Q: What is the target?

A: It is an EfeO-type cupredoxin-like domain-containing protein from Gammaproteobacteria. The binder is a helical minibinder of 72 residues.

Q: The target sequence is: MKKMPLLIALLTCSLFDAHAAMDHSGHRGNGNAAMGGASCVRPQLSKMQPAHLSTVAPGSAFSFVVSNLDDPEQVSVQIKKQDVDVVSEFKDPFYVVKGKIPDSLHNTAARVDVKIDSKIPSCRAADGWLLKISEN

The starting binder is: DSLPDWAYRDLRRLARRILRAGGLSRRVRRILRELERAVRRGASEREIRRYIRRLRREGLPEELVQFFEALL

Where do they meet?

A: The site comprises target strand residues T108 to R111, A126, D127 and L130 to K132, with loop residues H52 and L53. The binder faces it with helices 1 and 4. All structures and effects on binding here are presumably reasonable estimates from structure prediction, not measurements.

Q: Tell me if P61→N compromises binding.

A: No, predicted binding is intact, at about the same level. The binder's loop proline has no steady target contact. Asparagine rests against target L7 and the pose shifts, without evident benefit, so the starting design stays.

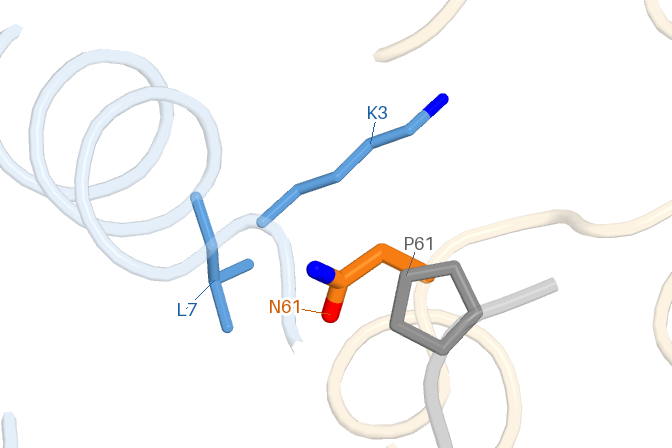
P61→N near target K3 and L7, with the old side chain gray, the new one orange and target residues blue. Here and below, any dashes link polar atoms that lie close in one sampled model; the text goes by what most predictions agree on, which may be fewer bonds.

Q: In what direction, if any, would R13→I move binding?

A: Sharply downward, in the prediction. The arginine on helix 1 only grazes target H19, while isoleucine makes no steady contact and the pose shifts. So faint a contact does not explain so large a loss.

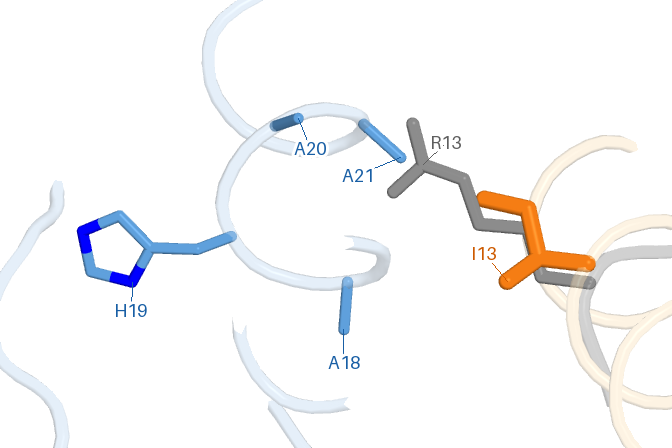
R13→I beside target A18, H19, A20 and A21.

Q: Can D10→E/L14→T/L71→R be regarded as beneficial?

A: No, it is predicted to be very detrimental, with no reliable placement of the binder. Beforehand, binder D10 forms a salt bridge with target R111, L14 brushes target L53 and L130, and L71 lies against L130. Putting polar groups beside those leucines may be costly, but the three changes cannot be separated.

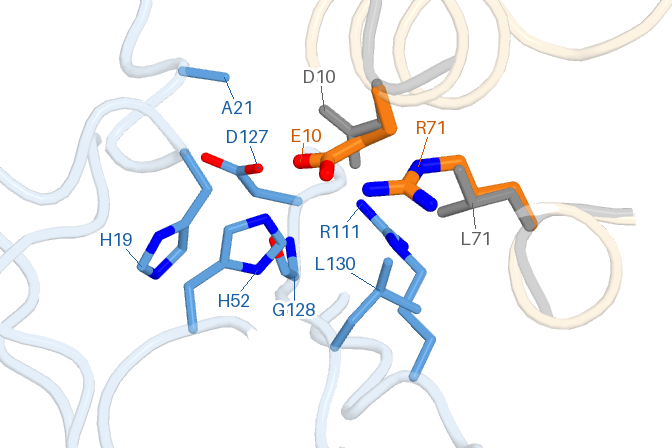
D10→E and L71→R overlaid on the earlier pose, near target R111, D127 and L130.

Q: Claim: W6→Q/R13→T/A21→F/L24→F binds better than the best design so far. Agree or disagree?

A: Disagree; it is predicted to bind far worse, and its position is uncertain. The variant removes the tryptophan lying against target R111 and A126, a broad ring well suited to an arginine neighbor. It also replaces R13 and enlarges A21, which touches target L6. Binder L24 has no steady contact to lose. Any of these changes could contribute.

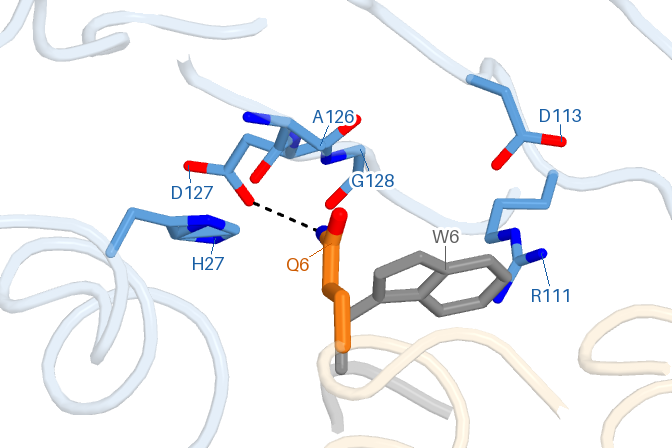
W6→Q near target R111, A126 and D127.

Q: Tell me if D1→S/S2→I/P4→E/E63→D compromises binding.

A: It doesn't; it strengthens predicted binding, and this becomes the best design so far. Binder positions 1, 2 and 4 have no steady target contact before or after. On helix 4, E63 only skims target T55 and K132, whereas the shorter D63 forms a salt bridge with K132 in a shifted pose. That pairing is a plausible cause, though it is not isolated from the other changes.

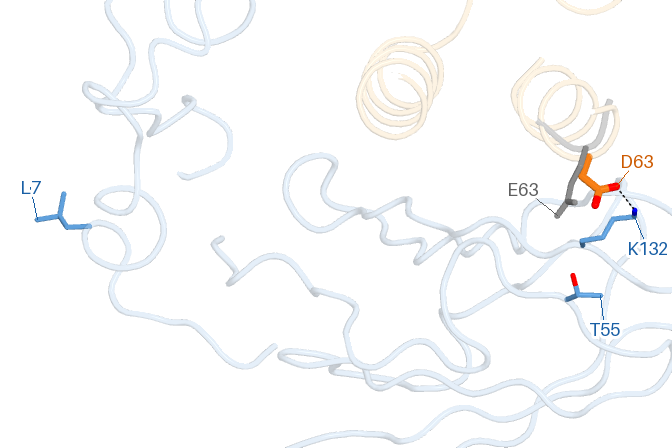
E63→D with target L7, T55 and K132.

Q: In what direction would R17→E move binding?

A: Upward, by the prediction, and it is carried forward. The arginine on helix 1 lies against target L53, while glutamate hydrogen-bonds to target H52. A carboxylate is a good acceptor for a histidine's ring NH. The pose also shifts, settling binder L14 against target L130 and binder P61 against target M4 and L7. The gain may come from both the bond and the new seating.

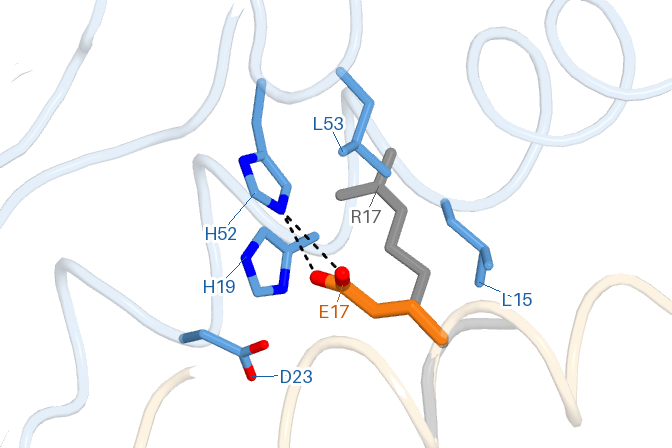
R17→E near target H52 and L53, with the old binder overlaid on the new pose.

Q: Can R20→A be regarded as beneficial?

A: No, it is predicted to be inconsequential and is not kept. Neither side chain at this helix 1 position contacts the target steadily. The pose shifts and binder P61 leaves target M4, which suggests that contact matters little.

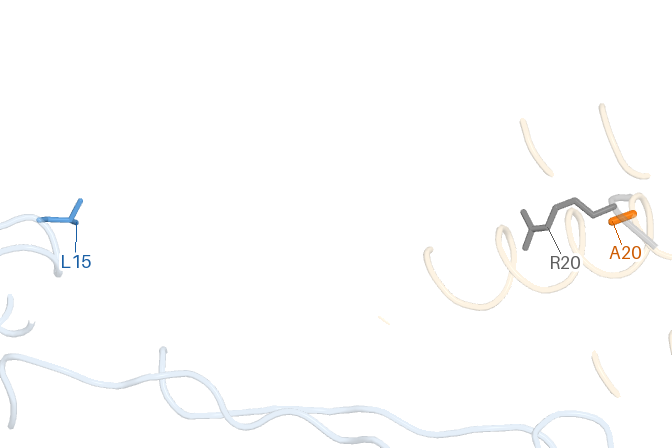
R20→A near target L15.

Q: Claim: D10→E/R13→I/F67→Y/A70→G binds better than the best design so far. Agree or disagree?

A: Disagree; predicted binding is far worse. Binder D10's salt bridge with target R111 gives way to a hydrogen bond between E10 and target H52, and position 13 loses target H19. Binder F67 nestles among target L53, A109, L130, L131 and K132, but tyrosine loses A109 and L131. Glycine only brushes target A109 and A110, where alanine fits snugly.

In the shifted pose, binder L14 also leaves target L53 and L130. Binder E4 gains a salt bridge with target K115, and W6 reaches target D127 and G128, but these apparently cannot make up for the looser nonpolar contacts.

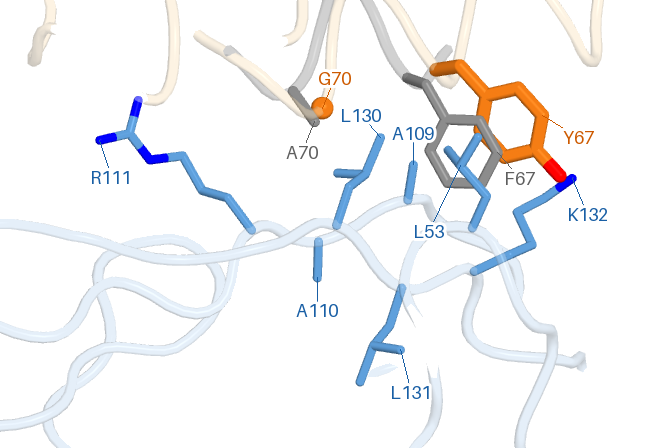
F67→Y and A70→G among target L53, A109, A110, L130, L131 and K132.

Q: Tell me if R9→Y/E17→D/E62→Q/D63→V compromises binding.

A: Yes, predicted binding is badly compromised. Binder R9 loses its salt bridge with target D127, and the tyrosine just grazes target H19. D17 lacks the hydrogen bond to target H52, perhaps because it is too short. V63 touches target K132 but cannot pair with its charge, and Q62 loses a faint contact with target M4.

Binder L14 also leaves target L130. A new hydrogen bond from binder Q66 to K132 appears to be poor compensation, though no single loss can be blamed.

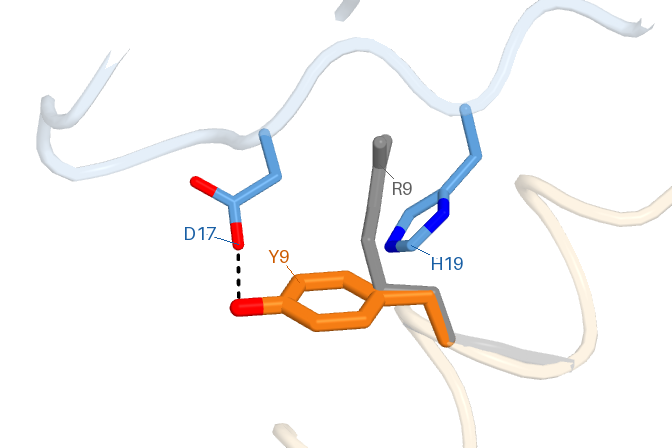
R9→Y near target D17 and H19, with the old binder overlaid on the new pose.

Q: Which way, if any, would E17→A move binding?

A: Steeply downward, in the prediction. Alanine cannot hydrogen-bond to target H52 and makes no steady contact, and binder L14 again loses target L130. This suggests that the earlier gain comes from what glutamate supplies, beyond simply removing arginine.

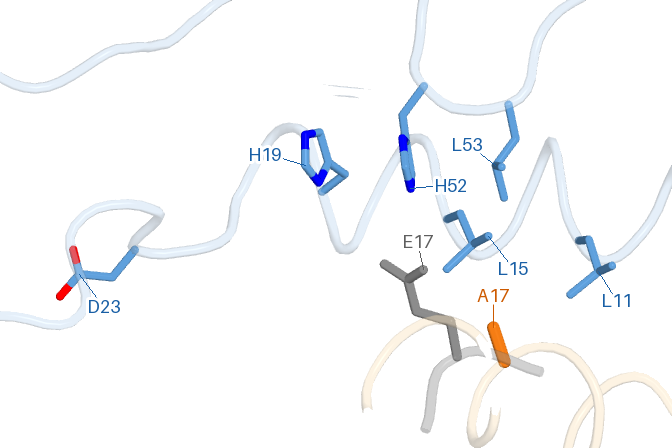
E17→A near target H52 and L53.

Q: Can D63→Y/F67→K/A70→W be regarded as beneficial?

A: No, it is predicted to be highly detrimental, and no dependable pose emerges. These helix 4 changes remove the acid paired with target K132, put a charge where phenylalanine meets target leucines, and place a large ring where alanine fits against target A109 and A110. Each is a plausible liability.

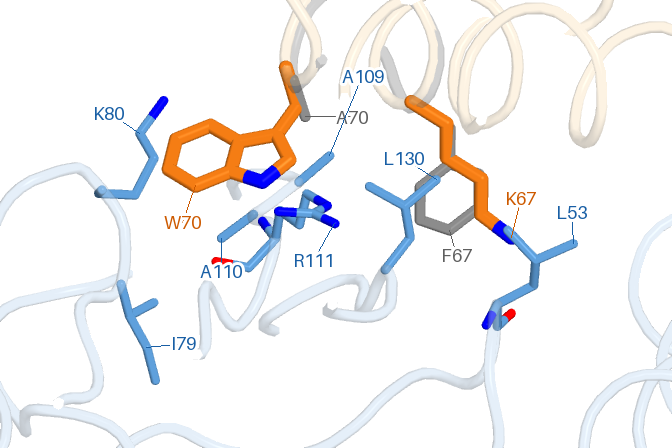
A70→W and F67→K overlaid on the earlier pose, near target L53, A109, A110 and L130.

Q: Claim: L14→F/E17→R/E62→Y/A70→R binds better than the best design so far. Agree or disagree?

A: Disagree; it is predicted to be far worse, with no trustworthy placement. Restoring R17 removes the acid that bonds to target H52. Phenylalanine may crowd target L53 and L130, as arginine may crowd target A109 and A110. Binder E62 has only a faint contact with target M4 to give up. The individual effects are unresolved.

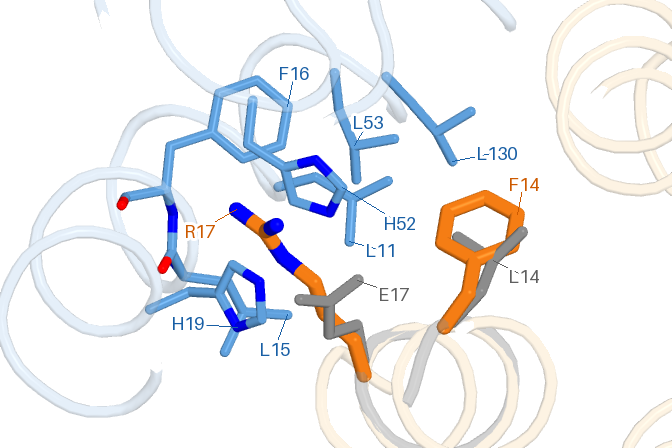
E17→R and L14→F overlaid on the earlier pose, near target H52, L53 and L130.

Q: Tell me if P61→N/L64→Y/F68→H compromises binding.

A: It doesn't; predicted binding improves, making this the best design so far. Binder P61 touches target M4 and L7, and L64 touches L7, but neither replacement has a steady contact. Position 68 has none before or after. The pose shifts, and the contacts do not explain the gain. P61→N alone is neutral in the starting design, which does not settle its role here.

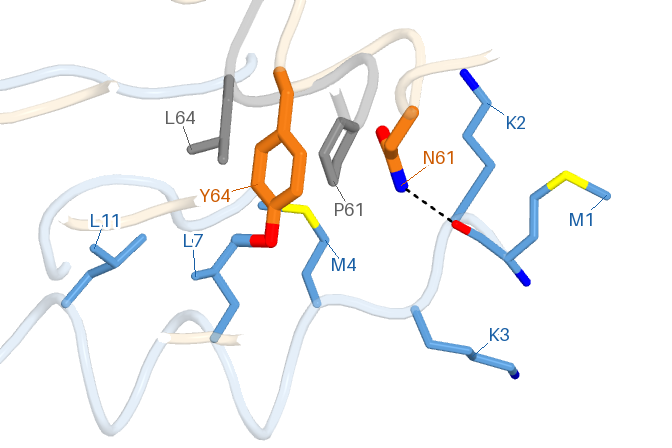
P61→N and L64→Y near target M4, L7 and L11.

Q: In what direction would L14→V/E17→A/Q66→D/F67→A move binding?

A: Far downward, by the prediction, leaving the pose uncertain. Valine and alanine shrink the binder side chains that cover target L53 and L130. Binder Q66 has only light contacts with target T108, A109 and K132. The variant also includes E17→A, already damaging alone, so the shrinkage cannot be assigned the whole loss.

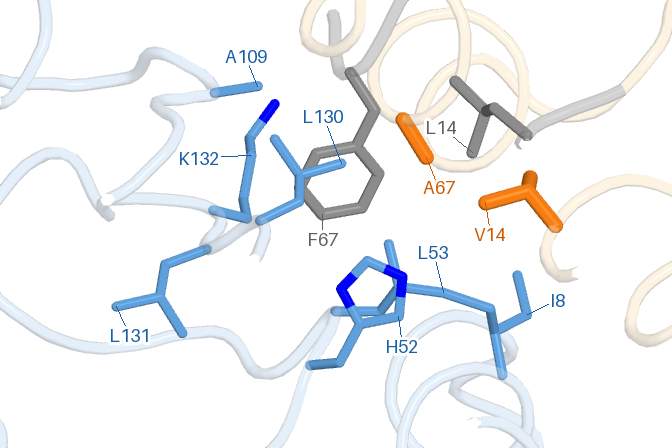
F67→A and L14→V around target L53, A109, L130 and K132.

Q: Can E62→Y be regarded as beneficial?

A: No, it is predicted to be severely detrimental, and the binder cannot be placed with confidence. This glutamate on helix 4 has no steady target contact in the best design so far, so the contacts offer no explanation.

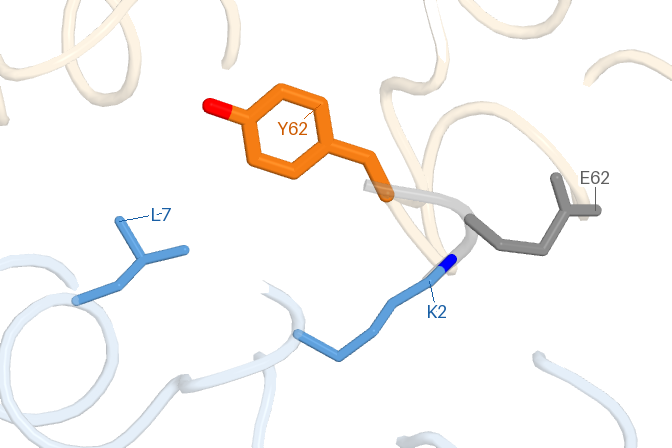
E62→Y overlaid on the earlier pose, near target K2 and L7.

Q: Claim: E17→P/I18→T/A21→R binds better than the best design so far. Agree or disagree?

A: Disagree; predicted binding is far worse, without a reliable pose. Proline removes the group that bonds to target H52 and may disrupt helix 1, since it lacks a backbone NH. Binder I18 and A21 have no steady target contact beforehand, and their share is unknown.

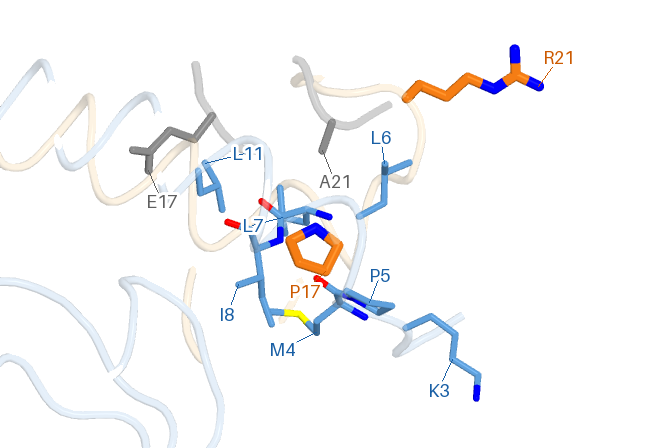
E17→P and A21→R overlaid on the earlier pose, near target M4, L7 and L11.

Q: Tell me if L14→N compromises binding.

A: Yes, predicted binding is heavily compromised. Leucine sits against target L53 and L130, while asparagine merely brushes target H52 and L130. A polar amide is probably a poor match for this greasy patch. That fits the losses in the combined variants carrying threonine or valine here, which also offer less nonpolar surface.

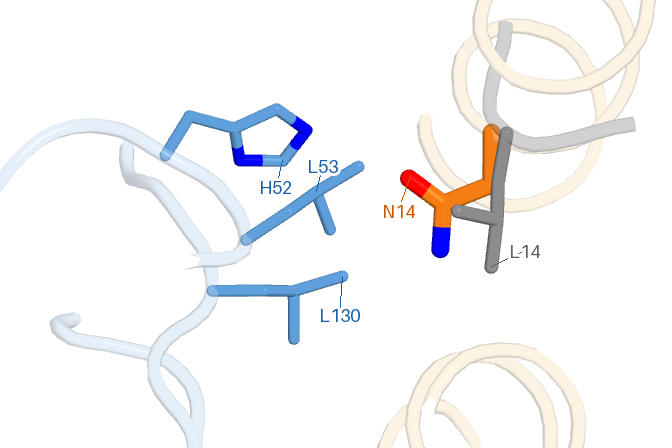
L14→N with target H52, L53 and L130.

Q: Which design is best overall?

A: The one combining D1→S/S2→I/P4→E/E63→D, R17→E and P61→N/L64→Y/F68→H. It is predicted to bind far better than the start, with a confidently modelled interface.

Its sequence is: SILEDWAYRDLRRLAREILRAGGLSRRVRRILRELERAVRRGASEREIRRYIRRLRREGLNEDYVQFHEALL

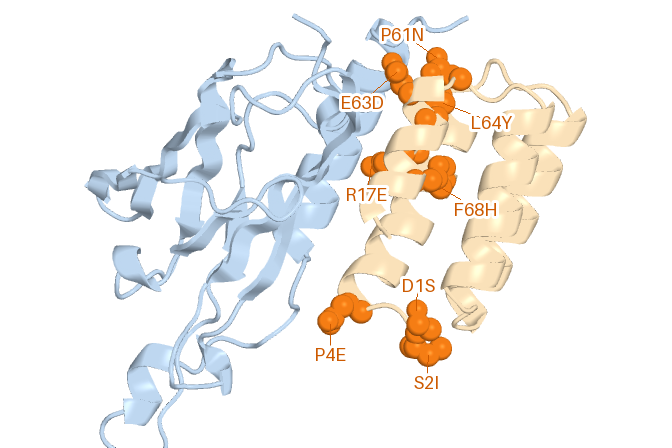
The final complex, with the target pale blue, the binder pale orange and side chains that differ from the start as orange spheres.

Q: What does this target want from a binder?

A: The predictions favor a nonpolar center with matched polar partners around it. Binder L14, F67 and L71 cover the patch around target L53 and L130, and a small alanine at 70 fits against target A109 and A110. Around them, binder E17 hydrogen-bonds to target H52, W6 and D10 engage target R111, R9 pairs with target D127, and D63 pairs with target K132.

Single changes give the clearest support to leucine at 14 and glutamate at 17. The other assignments rest on modelled contacts and combined changes.

The predictions argue against a polar residue at 14, losing glutamate at 17 and, less certainly, shrinking or charging 67 or enlarging 70. They also disfavor R13→I and E62→Y, so a binder position with little target contact is not necessarily free to change.